The binder covers a patch of helices and an adjoining loop, where greasy side chains lie among several arginines. This surface belongs to a DUF6415 family natural product biosynthesis protein from Streptomyces celluloflavus.

Target sequence, possibly one domain of the protein: MSSLAFLPRPDPAKQPVDVATVQRTIDQGRGLRDLPLTMDSLADLERLLRGHITLLLPHAHAATERLPHDSAARHVHISRTEAIERQAEQGLGEGTLSAHVQVAQLARDCQWLLERHQGTEALVRSG

Starting design, a 64-residue minibinder: SRERRREEIERRIRRLRLMLELVRELKAPLERGGGNPEALHNLEAFEADLREVLREWEEEEEEA

Structure prediction before any mutation:
């Protein structure tokens, strides 16, 4: 923990998001036409999706901070982002089916985060 | 070739049907009284995605 505190830290909620690339990874993780995927492909998708989720979570946290403090919407967003963090910490599990379910769930989680980011971007830009 | 394409489509359909059966088997104990609603929800979402893909491949089989 302390060694990470010495690194220069750009504002993670201002990191740019390549929406097209994130959406393609989501589509691959949910595009089940190529099932069964190899374990190598599933591991690659897991890594990419985790990276995208890590990129998007600060944006989602910043959006949550803009919601009214006692609102139901704020509570839903906090609960969902905590569930997303829990899911992303799990591995592929044992066996091919468990790995496919995990990758698909990471893709659904990533989609939720991306849609929140795109909604926030639209509101900020339109004023 | 057309024959190789048809054999590939048939193989993918068989694999998807098997995977769908396995997902249903994993869901059954959770539906009966599991205490893990997140796991059940994830399996239900995955099952819905599998059914959609299976339907798409079945349409391609009819066209092949």

The binder's first helix lies against target Leu35, Pro36 and Leu97. Its second runs across Leu32, His100, Val101 and Ala104, and pairs acidic side chains with Arg30, Arg33, Arg86 and Arg108. All structures and binding outcomes here come from computation, with nothing measured.

Each candidate is made from the template, the best design so far, and compared with it. Mutated residues are always the binder's, and the partners they touch are the target's.

## Candidate 1

Suppose we introduce Met19→Phe and Glu63→Ala. Met19, in the first helix, rests on target Leu35, while Glu63 has no steady partner. What happens to binding?

Result: Predicted binding increases, and this becomes the template. Phe19 keeps Leu35 and also reaches Pro36, Leu97 and His100, while Ala63 stays out of contact. The broad ring probably helps by bridging the target's loop and helix, though the mutations are not tested separately.

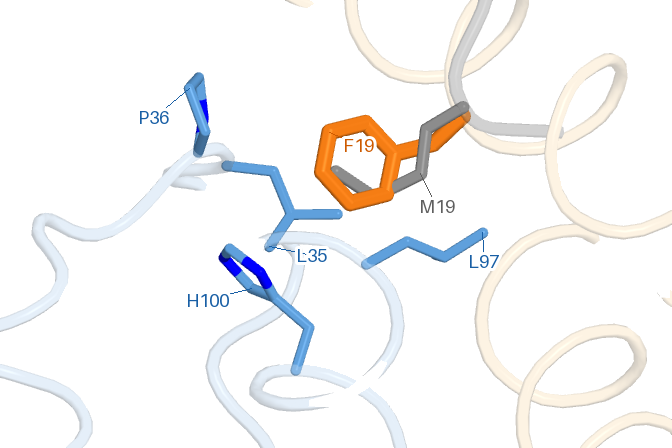
Met19→Phe beside Leu35, Pro36, Leu97 and His100, with the old side chain gray, the new one orange and target residues blue. Only one of the repeated predictions is pictured each time, with dashes for its possible hydrogen bonds; the text goes by what most predictions agree on, which may be fewer bonds.

## Candidate 2

In the second helix, Phe46 sits against target Leu32, His100, Val101 and Ala104, Asp49 pairs with Arg30 and Arg108, and Val53 touches Leu32 and Arg33. Do Phe46→Trp, Asp49→Met and Val53→Trp tighten or loosen the modelled complex?

Result: They loosen it greatly, and no reliable pose emerges. The tryptophans may be too bulky, and methionine cannot form salt bridges, but the blame cannot be divided.

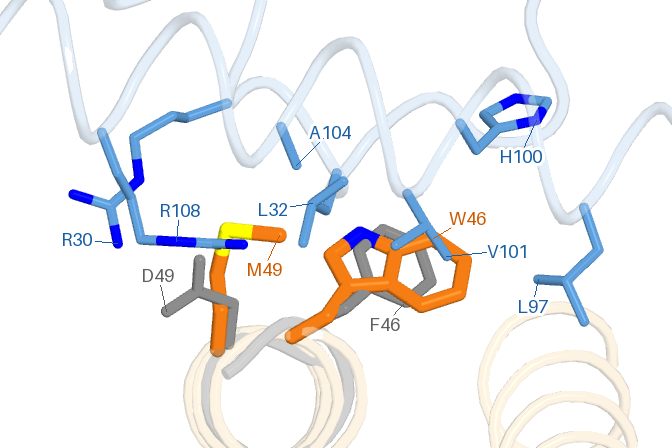
Phe46→Trp and Asp49→Met laid onto the earlier pose, near target Arg30, Leu32, Val101 and Arg108.

## Candidate 3

Arg15 grazes target Leu35 and Pro36, and Leu50 lies against Leu32. Are Arg15→Glu and Leu50→Gly likely to harm binding?

Result: Yes, predicted binding falls. The variant cannot be placed confidently, so its contacts are unknown. Glycine removes a greasy side chain and tends to destabilize helices, a plausible cause, although Glu15 may contribute.

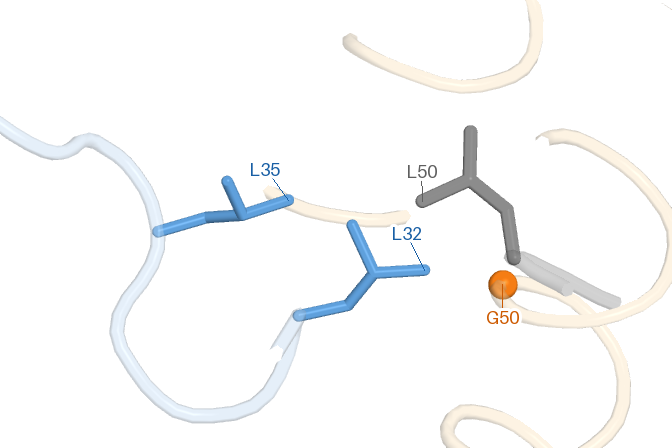
Leu50→Gly beside target Leu32 and Leu35.

## Candidate 4

Leu43 leans on target Val101, and Asp49 bridges Arg30 and Arg108. With Leu43→Ala and Asp49→Glu, is affinity gained or lost?

Result: Neither; predicted affinity is about the same, and the template stays. Ala43 hardly reaches Val101, while Glu49 keeps both salt bridges and packs against Leu32 and Arg108. Either both changes are mild, or the longer acid offsets the lost leucine.

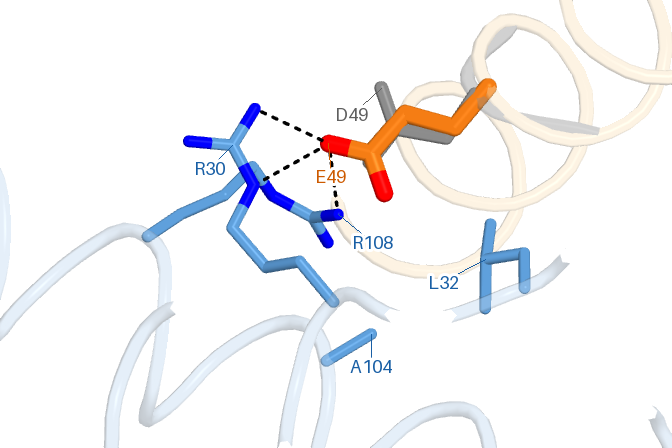
Asp49→Glu among target Arg30, Leu32, Ala104 and Arg108.

## Candidate 5

Arg15 only brushes target Leu35 and Pro36, while Leu26, further along the first helix, touches Leu97. How does a variant with Arg15→Gln and Leu26→Glu stack up against the template?

Result: Far ahead in predicted binding, and both mutations carry forward. Gln15 settles against Leu35 and Pro36, and Glu26 still touches Leu97. Closer packing may help, as may a more negative binder facing an arginine-rich surface. Neither mutation can claim the gain alone.

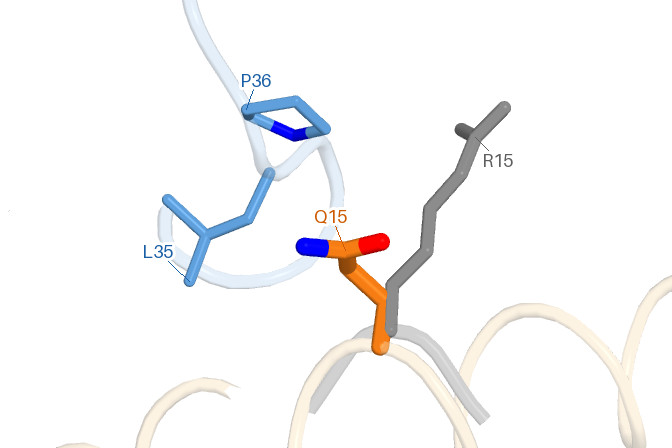
Arg15→Gln beside target Leu35 and Pro36.

## Candidate 6

Now take Val23→Ser, Leu43→Val and Glu61→Leu. Val23 skims target Leu97, Leu43 contacts Val101, and Glu61 has no lasting partner. What happens to binding?

Result: Predicted binding drops sharply. Ser23 still skims Leu97, Leu61 finds no partner, and Val43 scarcely meets Val101. Binder Gln15 also loses Leu35, and Phe46 loses Leu32. Since alanine at 43 is tolerated in candidate 4, size alone is a poor explanation; serine and valine may instead support the helices less well.

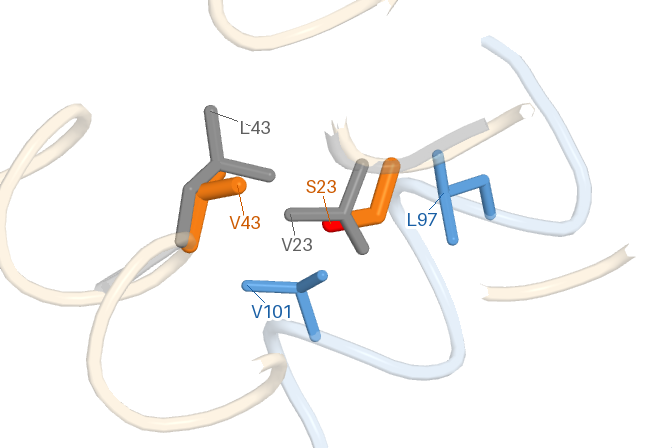
Leu43→Val and Val23→Ser near target Leu97 and Val101.

## Candidate 7

Arg12 hydrogen-bonds to the backbone of target Arg33 and forms a salt bridge with Asp34. Ala45 touches Arg108. In the model, do Arg12→Lys and Ala45→Gln tighten or loosen the complex?

Result: Neither; the modelled complex holds about as well, and the template stays. Lys12 keeps the salt bridge without the backbone bond, Gln45 still touches Arg108, and binder Gln15 slips off Leu35. Charge may be what matters most at position 12.

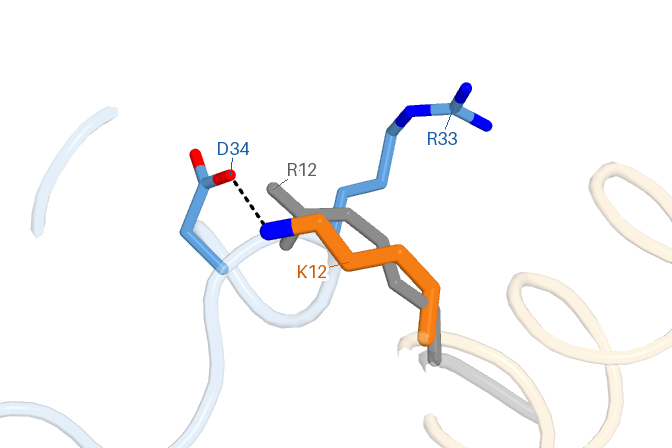
Arg12→Lys beside target Arg33 and Asp34.

## Candidate 8

Phe19 now covers target Leu35, Pro36 and His100, and Glu56 pairs with Arg33. Are Phe19→Met and Glu56→Met likely to be harmful?

Result: Yes, the predicted harm is large. Met19 keeps Leu35 and His100 but misses Pro36, and Met56 touches Arg33 without a salt bridge. Binder Gln15, Phe46 and Val53 also lose contacts along the target's loop. Giving up both ring and charge probably weakens the hold on that loop.

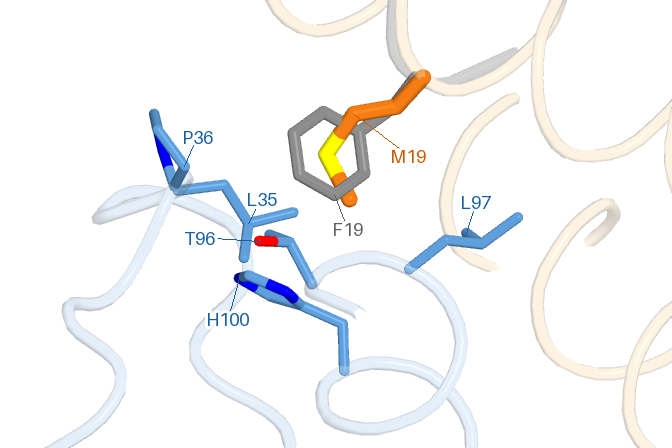
Phe19→Met near target Leu35, Pro36, Leu97 and His100.

## Candidate 9

Phe19 has the same partners, and Glu60, late in the second helix, also pairs with target Arg33. Does a variant with Phe19→Ile and Glu60→Gln gain or lose affinity?

Result: It loses a great deal of predicted affinity. Ile19 touches only Pro36, and neutral Gln60 lets go of Arg33. Binder Gln15 leaves the loop, while Arg12 trades its salt bridge for packing on Asp34 and a bond to Leu35's backbone. Isoleucine seems too short to replace the ring, though the lost charge may matter too.

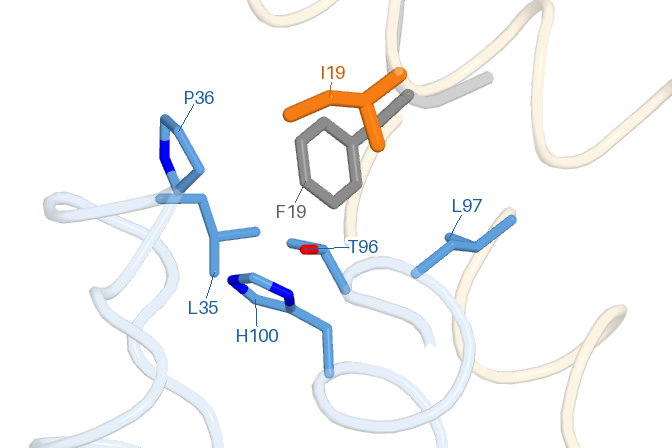
Phe19→Ile near target Leu35, Pro36, Leu97 and His100.

## Candidate 10

Here Phe19→Ile comes with Glu38→Tyr and Glu56→Lys. The ring spans target Leu35, Pro36 and His100, and the glutamates pair with Arg86 and Arg33, respectively. How does this variant compare with the template?

Result: Far behind in predicted binding. Ile19 holds only Leu35, Tyr38 just brushes Gln87, and Lys56 has no stable partner, perhaps repelled by Arg33. Binder Arg12, Gln15 and Asn42 lose contacts too. Lost packing and lost salt bridges probably add up.

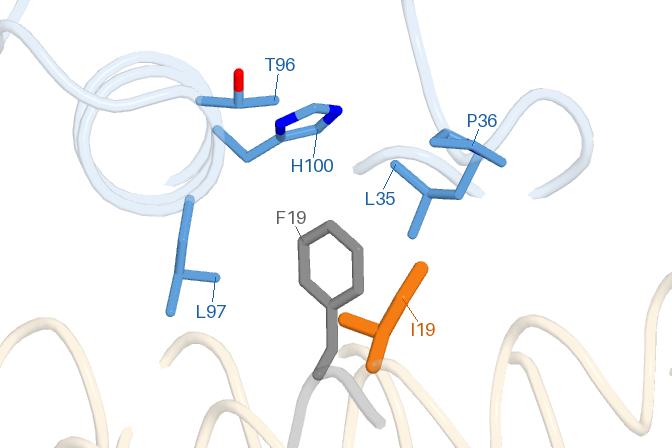
Phe19→Ile with target Leu35, Pro36, Leu97 and His100.

## Candidate 11

Consider Leu22→Val and Asn42→Leu. Leu22 lightly touches target Leu97, while Asn42 hydrogen-bonds to Gln87 and rests against Gln105. What happens to binding?

Result: Predicted binding decreases steeply. Val22 still grazes Leu97, and Leu42 meets both glutamines but cannot hydrogen-bond through its side chain. Binder Arg12 and Gln15 lose loop contacts as well. This polar spot probably prefers a polar partner, though Val22 may share the blame.

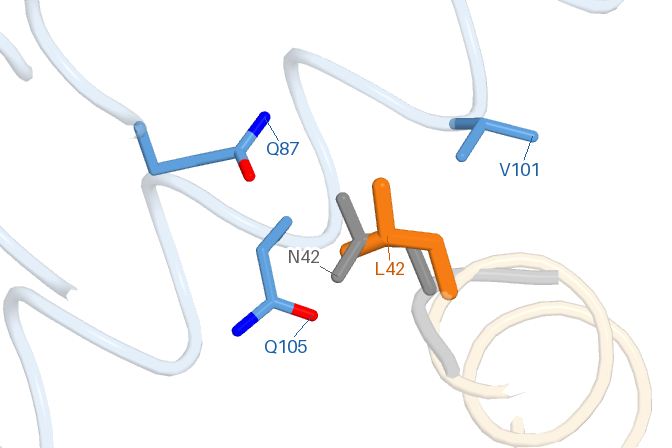
Asn42→Leu among target Gln87, Val101 and Gln105.

## Candidate 12

Leu22 sits at the edge of target Leu97, and Leu43 on Val101. Do Leu22→Ile and Leu43→Phe tighten or loosen the modelled complex?

Result: They loosen it considerably. Ile22 remains marginal and Phe43 reaches both Leu97 and Val101, but binder Gln15 comes away from Leu35 and Pro36. The ring may nudge the binder out of position, so added contact in one place need not help the whole.

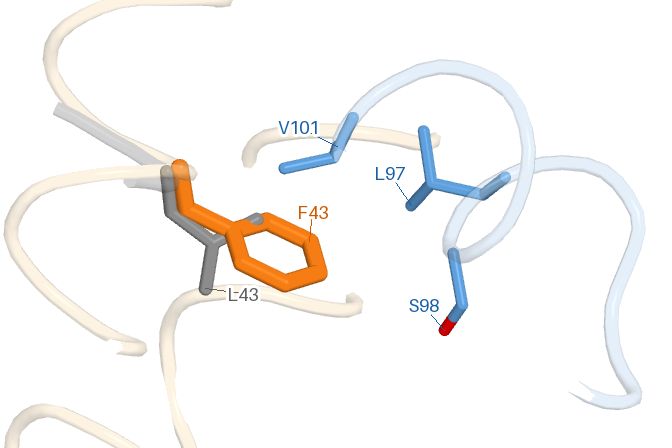
Leu43→Phe near target Leu97, Ser98 and Val101.

## Candidate 13

Leu43 touches target Val101, Phe46 nestles among Leu32, Leu97, His100, Val101 and Ala104, and Glu56 pairs with Arg33. Are Leu43→Glu, Phe46→Tyr and Glu56→Ile likely to hurt?

Result: Yes, predicted binding suffers badly, and the binder adopts a different pose. Glu43 pairs with Arg80, Tyr46 lies against Arg80, Arg108 and Asp109, hydrogen-bonding to the last, and Ile56 lands on Leu97 and Val101. Putting polar groups on the greasy face and removing an acid probably undermines the original fit.

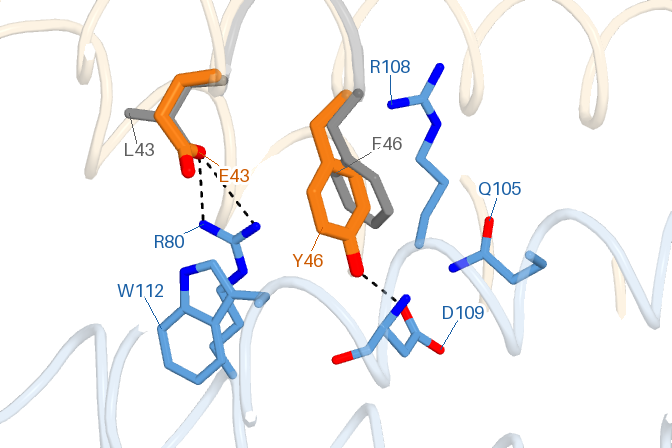
Phe46→Tyr and Leu43→Glu near target Arg80, Arg108 and Asp109, with the old binder laid onto the new pose.

## Candidate 14

Phe19 covers target Leu35, Pro36 and His100, Val23 grazes Leu97, and Leu43 meets Val101. With Phe19→Met, Val23→Glu and Leu43→Asn, is affinity gained or lost?

Result: Much predicted affinity is lost, and the model finds no dependable placement. Without contacts to inspect, we can only suspect that removing the ring and adding polar groups leaves the greasy patch poorly matched.

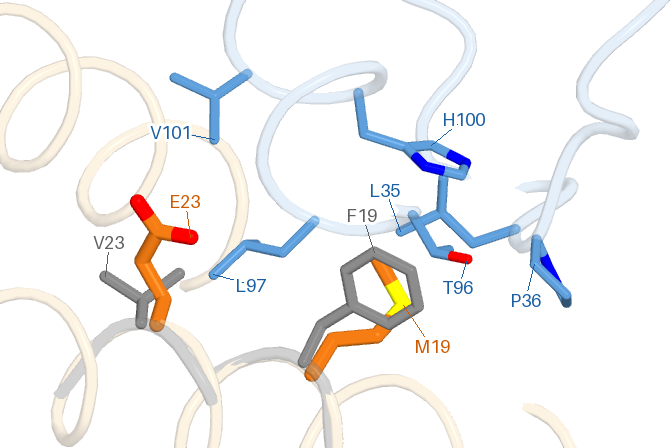
Phe19→Met and Val23→Glu laid onto the earlier pose, near target Leu35, Pro36, Leu97 and His100.

## Candidate 15

Glu26 rests on target Leu97, and Leu43 on Val101. Where do Glu26→Asn and Leu43→Val leave the design relative to the template?

Result: Far behind in predicted binding. Both new residues keep their partners, so local contacts do not explain the fall. Further away, binder Arg12 loses its backbone bond and Gln15 leaves the loop. The missing charge, or two residues less suited to helices, could be responsible.

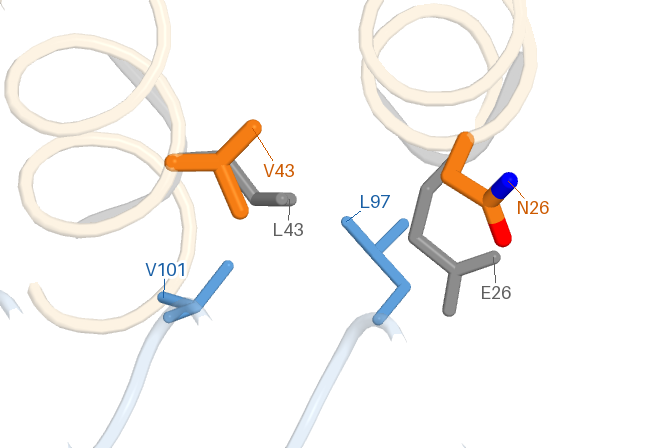
Glu26→Asn and Leu43→Val beside target Leu97 and Val101.

## Candidate 16

Suppose we make Arg12→Lys, Arg24→Lys and Ala39→Tyr. Arg12 holds target Asp34 and the backbone of Arg33, while Arg24 and Ala39 have no steady partners. What happens to binding?

Result: Predicted binding increases, and this becomes the template. Lys12 keeps only the salt bridge, Lys24 stays out of contact, and Tyr39 packs against Ser98 and Val101. Since Lys12 brings no evident gain in candidate 7, the tyrosine is the likeliest contributor, though it is never tested alone.

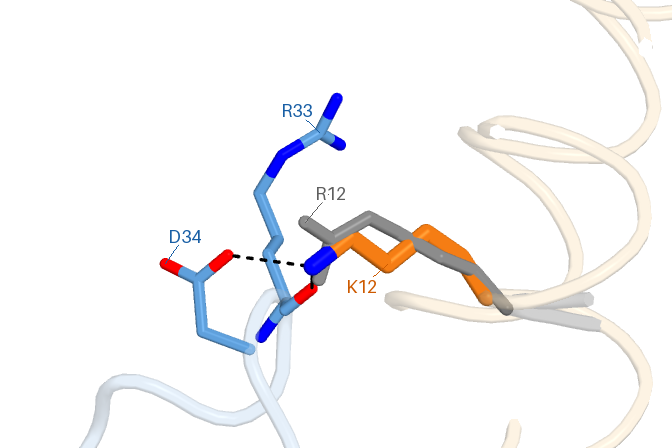
Arg12→Lys next to target Arg33 and Asp34.

## The best design

Candidate 16 is the best overall, with a confidently modelled interface and far better predicted binding than the start. It carries Arg12→Lys, Arg15→Gln, Met19→Phe, Arg24→Lys, Leu26→Glu, Ala39→Tyr and Glu63→Ala.

Final sequence: SRERRREEIERKIRQLRLFLELVKEEKAPLERGGGNPEYLHNLEAFEADLREVLREWEEEEEAA

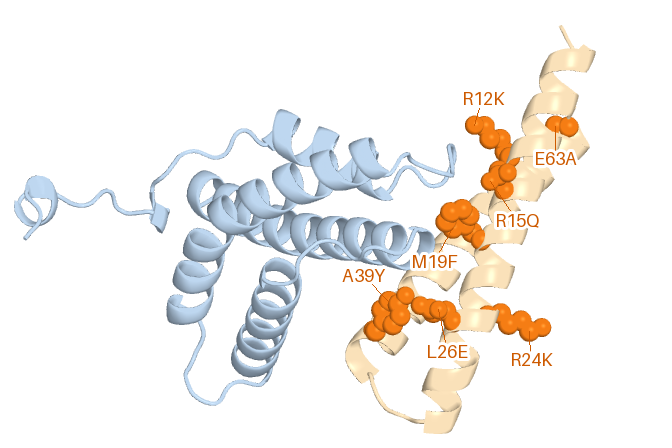
The whole final complex, with the target pale blue, the binder pale orange and side chains that differ from the start as orange spheres.

## What this target wants

The predictions favor aromatic packing surrounded by matched charges. Binder Phe19 spans target Leu35, Pro36 and His100, Phe46 fills the patch between Leu32 and Val101, and Tyr39 extends the cover to Ser98. Val53 and Trp57 pack along the target's loop.

Around these, they favor binder acids at 38 for target Arg86, at 49 for Arg30 and Arg108, and at 56 and 60 for Arg33. Position 12 suits a positive side chain facing Asp34, and Asn42 supplies a hydrogen bond to Gln87. Gln15 and Glu26 are favored as a pair.

Because the mutations come in groups, the warnings apply to combinations. The predictions disfavor designs that replace either phenylalanine, remove the arginine-facing acids, put glycine at 50 or leucine at 42, or place valine, phenylalanine or a polar residue at 43.